# A nanobody against a GFA family protein

The surface this nanobody covers, on a GFA family protein from Cellvibrionales, is a patch of strands edged by loops. Hydrophobic side chains lie there beside polar groups and exposed backbone.

Target sequence: MTIRKGGCLCGQVKYFFHADKVDAVSCYCRDCQRATGSPLTTVVAVSADHLNVEGPTNTYSNKSASDRNVTRHFCPNCGSQLFTEAEMVPGVKFVKCSTLDHPSEAVTSANFWLSSAARWAPIDEKIACFDENPDG

Starting nanobody: QVQLVESGGGLVQPRGSLRLSCAASGFTKSIYLMSWYRQAPGKEREMVSTISRRGGNINYSDSVKGRFTISRDNAKNTVYLHMNSLKPEDTAVYYCNALPPASAPWGQGTQVTVSS

In silico complex, binder last:
Amino acid sequence: MTIRKGGCLCGQVKYFFHADKVDAVSCYCRDCQRATGSPLTTVVAVSADHLNVEGPTNTYSNKSASDRNVTRHFCPNCGSQLFTEAEMVPGVKFVKCSTLDHPSEAVTSANFWLSSAARWAPIDEKIACFDENPDG
Amino acid sequence: QVQLVESGGGLVQPRGSLRLSCAASGFTKSIYLMSWYRQAPGKEREMVSTISRRGGNINYSDSVKGRFTISRDNAKNTVYLHMNSLKPEDTAVYYCNALPPASAPWGQGTQVTVSS
Repeated sequence: MTIRKGGCLCGQVKYFFHADKVDAVSCYCRDCQRATGSPLTTVVAVSADHLNVEGPTNTYSNKSASDRNVTRHFCPNCGSQLFTEAEMVPGVKFVKCSTLDHPSEAVTSANFWLSSAARWAPIDEKIACFDENPDG
Repeated sequence: QVQLVESGGGLVQPRGSLRLSCAASGFTKSIYLMSWYRQAPGKEREMVSTISRRGGNINYSDSVKGRFTISRDNAKNTVYLHMNSLKPEDTAVYYCNALPPASAPWGQGTQVTVSS
């Protein structure tokens, strides 16, 4: 199992977990856009008990479209978002792949919520593109 | 509409084996994360195992690591939990989960009972 490390912009928060691969997905939903200030976010699912986090984090929670809490964890000093928890998937943390020390190790296998993407958002057409909108 | 249907539970003796299945129906699109949870009487639902879309990220709780194996068949939208070396403390209702969509309701679960 390969050790994967990351942290916030200012360096006060660091994390690590073990994974042979960083099998990731990108989300273009509006909440992800607003939360990150980016057209998308790319995440990898990690067991909450096996994500080791050092340093102070603050949280922000809101209800998703399914009326369930999503809690975003960020560095209080620099604002970097590091991982997210979803009430729907307890015991799992979704690590923001852009905060990994080696973000190119992440391999995205799908793009979700493309119906919500900004017209200027970059989309990698070599990756399976799914319009994973529950309404259609 | 998305549905999750768990099956394969039953009564088994200690050190026995079971294979649980969970079929996701109503999907025409990809599922990123499929997961198994369990809930014993009087306890909170806890994560047992997760598997990412291509199987590159597999997680196990410490209580099952080395005894349980998760796998998935993306063509069938089905996740499996192969349980070996079962112990009485594994007795619980087992539920599966899929993401996306985050709105998928929990199914009825499948009961696993390991005799003492």

Residues are numbered sequentially along each chain, without an antibody numbering scheme. All structures and all shifts in binding come from computation, and no measurement has confirmed them. Each mutant is made from the incumbent, the best design so far, and compared with it.

## The CDR3 and CDR2 edges

The first mutant carries A102F and S103D in CDR3, and predicted binding is essentially unchanged. The alanine rests against target M88, whereas the larger phenylalanine only grazes M88 and S66. The aspartate sits closer to target S66 than the serine does, but neither change is kept.

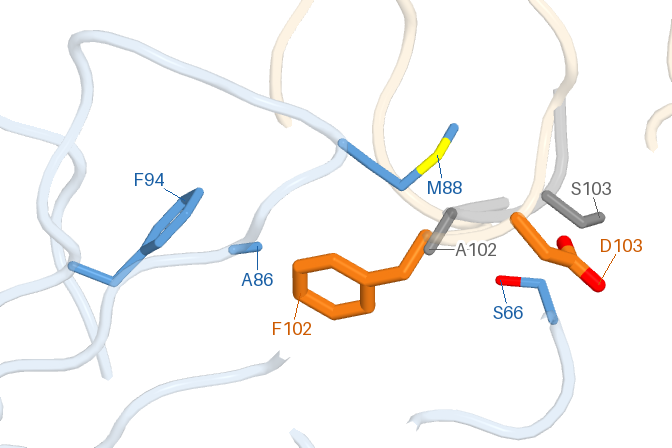
A102F and S103D near target S66 and M88, with old side chains gray, new ones orange and target residues blue. Here and below, any dashes link polar atoms that lie close in one sampled model; the text counts only contacts that most of the models share.

Pairing S103D with N59D in CDR2 is expected to help. Binder N59 hydrogen-bonds to the backbone of target S47. The aspartate gives up that bond but stays against S47 and bonds to target H50, a good partner for a carboxylate. Since S103D also appears in the neutral first mutant, N59D is the likelier contributor. Both enter the incumbent.

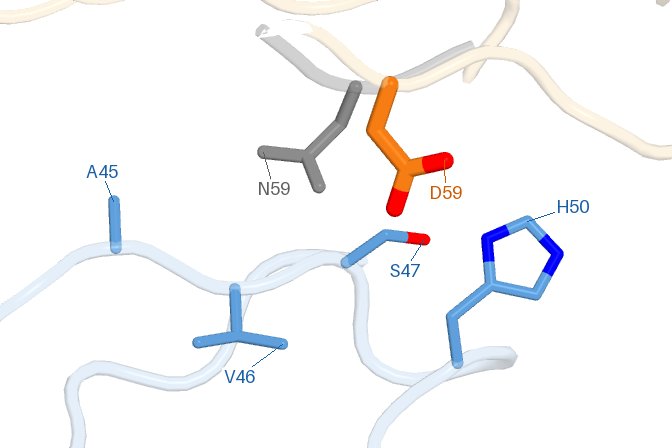
N59D beside target S47 and H50.

## CDR1 and its neighboring loops

With K29F in CDR1 and S52T in CDR2, predicted binding is sharply reduced. In the incumbent, K29 lies against target F130 and S52 hydrogen-bonds to target D23. The mutant cannot be placed reliably, so there are no new contacts to tell us why.

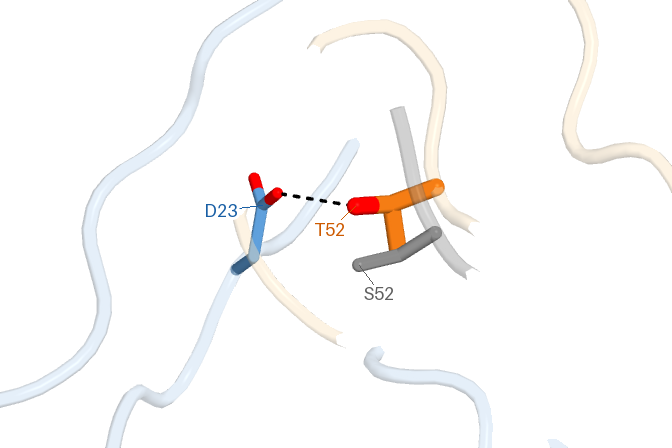
S52T beside target D23.

I31K in CDR1, together with A102Y in CDR3, comes out far behind in the prediction. Binder I31 has no lasting target contact, while A102 meets target M88. Again the binding mode is uncertain. A lysine might disturb the shape of CDR1, or a tyrosine might crowd the interface.

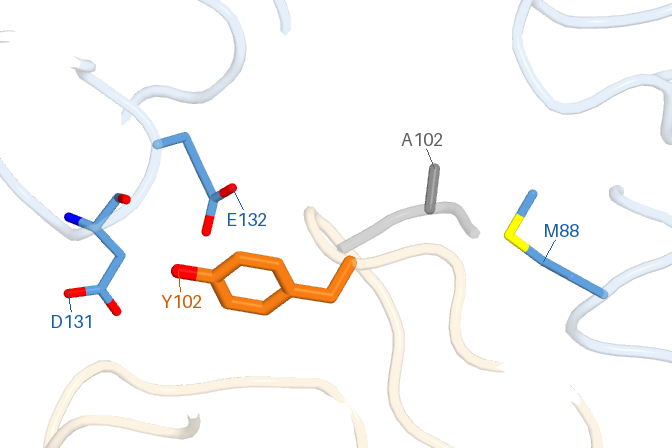
A102Y near target M88, D131 and E132, with the mutant superimposed on the earlier design's pose.

Next come Y32F in CDR1, R53K in CDR2 and the reversion D103S, which together are expected to hurt. Binder Y32 hydrogen-bonds to the backbone of target D23 and A45. Phenylalanine keeps contact with target V25 and F112 but, lacking the hydroxyl, loses those bonds. Position 53 stays marginal, and S103 leaves target S66.

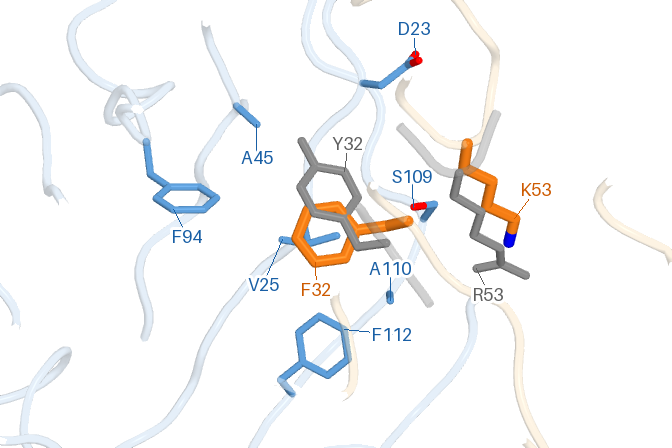
Y32F and R53K among target D23, V25, A45, S109 and F112.

Y32F and R53K without the reversion are also predicted to destabilize the complex, so the deficit does not require D103S. Here F32 retains only target V25, and K53 makes no stable contact. Because R53 only brushes the target to begin with, the missing tyrosine hydroxyl is the more plausible cause.

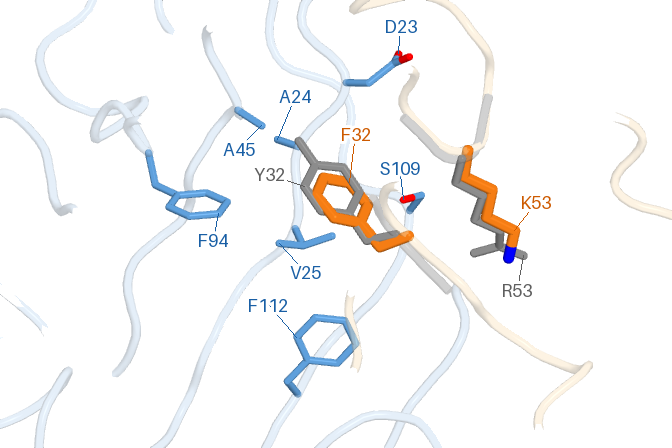
Y32F and R53K with target D23, A24, V25, A45 and S109.

## Around target D23 and F94

Combine S52T with L99F in CDR3, and predicted binding is improved. Threonine preserves the serine's hydrogen bond to target D23. Leucine touches target V89 and F94, and phenylalanine extends that contact to M88, plausibly covering this hydrophobic patch more fully. Both changes are carried forward. That S52T is tolerated here also casts suspicion on K29F in the earlier pair.

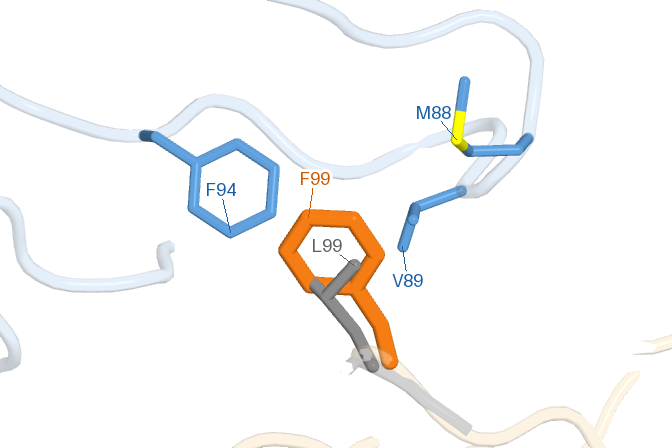
L99F against target M88, V89 and F94.

Two CDR1 changes, F27Y and Y32R, are expected to hurt badly. Binder F27 has no regular target partner, but Y32 now lies among target A24, V25, A45, F94 and F112. No dependable pose emerges, though a charged arginine would seem ill suited to such nonpolar surroundings.

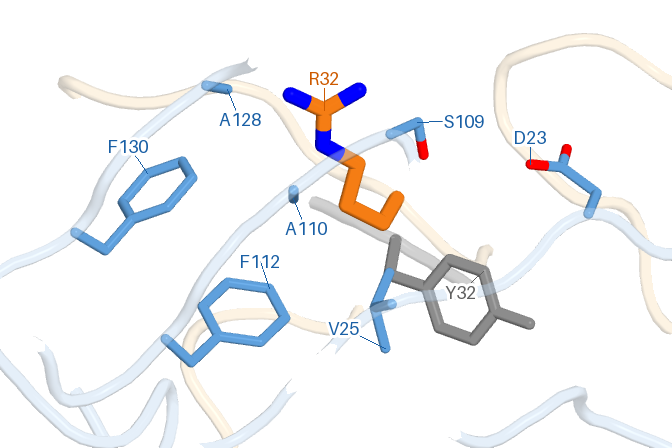
Y32R near target D23, V25, F112 and F130.

The CDR1 triple K29R, Y32Q and L33R falls far behind in the prediction. Binder K29 only skims target P134 in the incumbent, while L33 rests on target A45 and V92. This mutant's placement is uncertain too. Making both the tyrosine and the leucine more polar probably strips away hydrophobic contact.

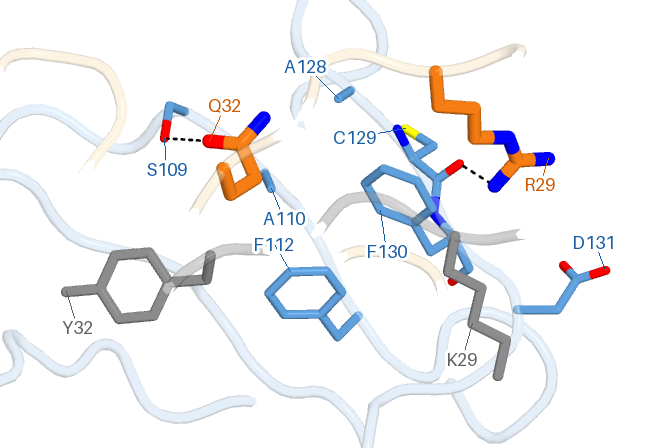
Y32Q and K29R near target F112, F130 and D131.

Y32A, with T52S and D59E in CDR2, is predicted to destabilize the complex greatly. Binder S52 still bonds to target D23, and E59 still bonds to target S47 and H50, although it fits less closely against the histidine. Alanine keeps target V25 and F112 but loses the tyrosine's backbone bonds and other contacts, the likeliest source of the drop.

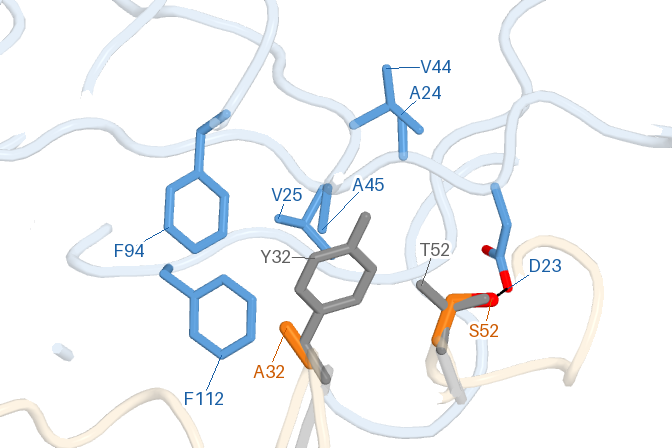
Y32A and T52S with target D23, V25, A45 and F112.

For T28S and Y32N in CDR1, predicted binding is reduced. Position 28 loses its faint contact with target P134 and D135. Asparagine at 32 touches only target V25. It can form hydrogen bonds, but is presumably too short to make the tyrosine's.

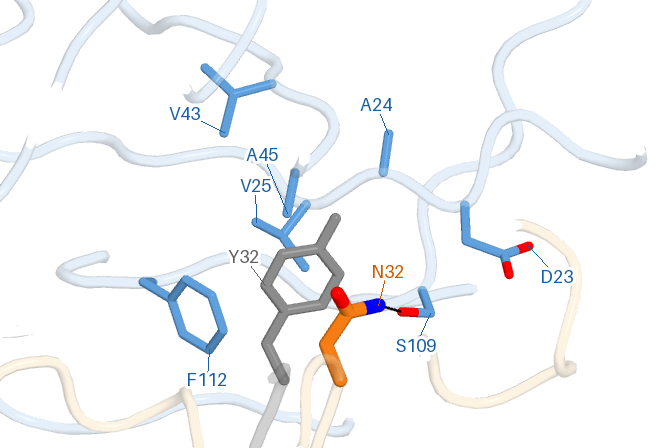
Y32N near target D23, V25, A45 and F112.

## The rim and the center

T28V, R53E and A102F, one in each CDR, come out ahead in the prediction and join the incumbent. Binder T28 and R53 are peripheral, and so are their replacements, while F102 trades the alanine's contact with target M88 for glancing ones with R68, M88 and N133. These contacts do not explain the gain. Elsewhere, binder M47 and D59 make new contacts with target S47, so a small shift of the interface may contribute.

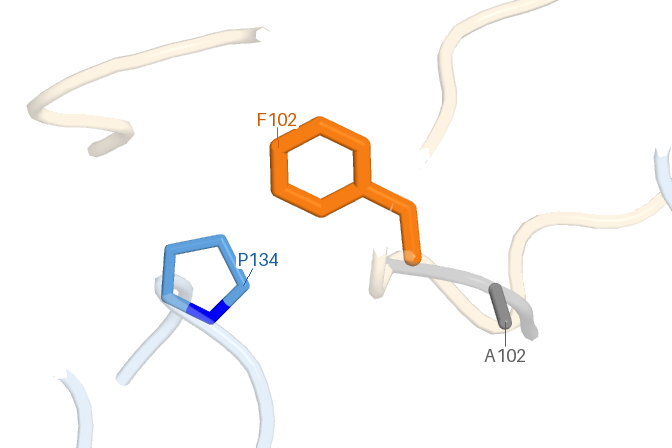
A102F near target P134, with the old binder superimposed on the new pose.

Y32W in CDR1, with N97P and P101L in CDR3, is expected to hurt severely. Tryptophan finds hydrophobic contacts, including target V44 and F94, but lacks the tyrosine's backbone bonds. Proline loses the bond from binder N97 to the backbone of target M88, and leucine loses the contact of binder P101 with target N133. Any of these losses could matter.

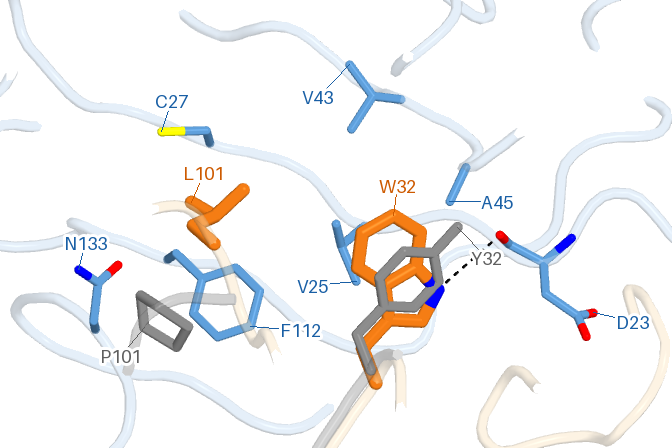
Y32W and P101L with target V25, A45, F112 and N133.

## CDR2 and target D23

R54E and G56H in CDR2 leave predicted binding about the same. Glutamate loses the arginine's salt bridge to target D23. Histidine gives up the glycine's backbone bonds to target D20 and K21 but adds a side-chain bond to D23, which may compensate. The incumbent stays.

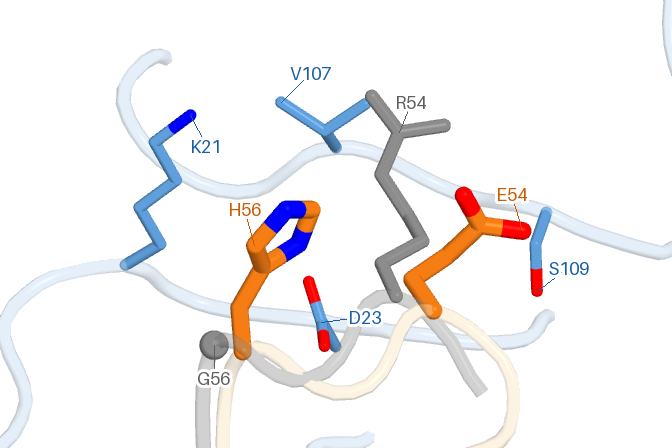
G56H and R54E near target K21, D23 and S109.

R54K in CDR2 with F102P in CDR3 comes out level in the prediction and is not kept. Lysine lies against target S109 and forms no salt bridge with D23, again suggesting that the bridge is dispensable. Proline, like the phenylalanine, makes only fleeting contact, now with target D135.

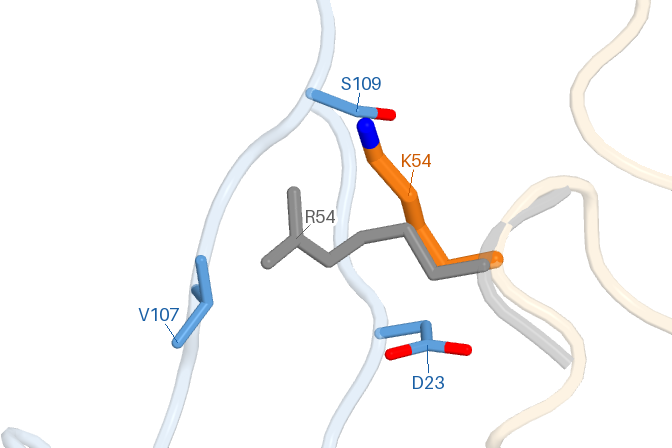
R54K near target D23, V107 and S109.

## What this surface asks of a binder

The best design carries T28V, S52T, R53E, N59D, L99F, A102F and S103D. Its modelled interface is confident, and its predicted binding is much improved over the start.

Final nanobody: QVQLVESGGGLVQPRGSLRLSCAASGFVKSIYLMSWYRQAPGKEREMVSTITERGGNIDYSDSVKGRFTISRDNAKNTVYLHMNSLKPEDTAVYYCNAFPPFDAPWGQGTQVTVSS

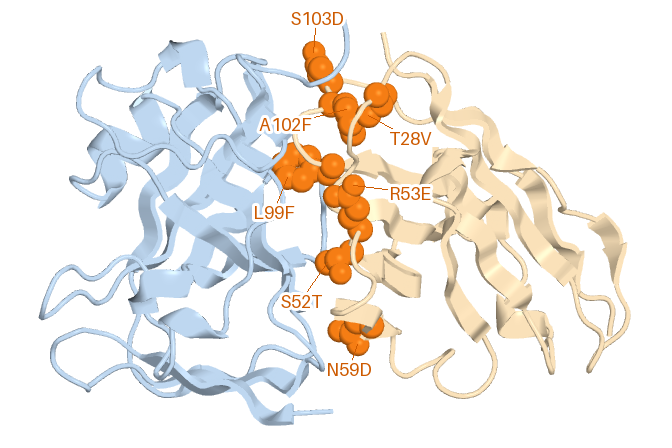
The final complex, with the target pale blue, the binder pale orange and the side chains that differ from the start as orange spheres.

The predictions favor tyrosine at binder position 32, with a ring for target A24, V25 and A45 and a hydroxyl to reach the backbone. Every mutant replacing it falls behind, though always with other changes aboard. They also favor hydrophobic residues nearby: leucine at 33 for target A45 and V92, and phenylalanine at 99 for target M88, V89 and F94.

Around that center, the preferred designs have a small hydroxyl side chain at binder 52 for target D23, and aspartate at 59 for target S47 and H50. They retain binder Y37 and N97, which bond to the backbone of target P90 and M88. Binder positions 53, 54 and 102 appear more forgiving.

On these predictions, avoid removing the hydroxyl of binder Y32 or putting charge into the hydrophobic center. Be wary, too, of phenylalanine at 29, lysine at 31 and proline at 97, each seen only in a mutant predicted to bind far more weakly.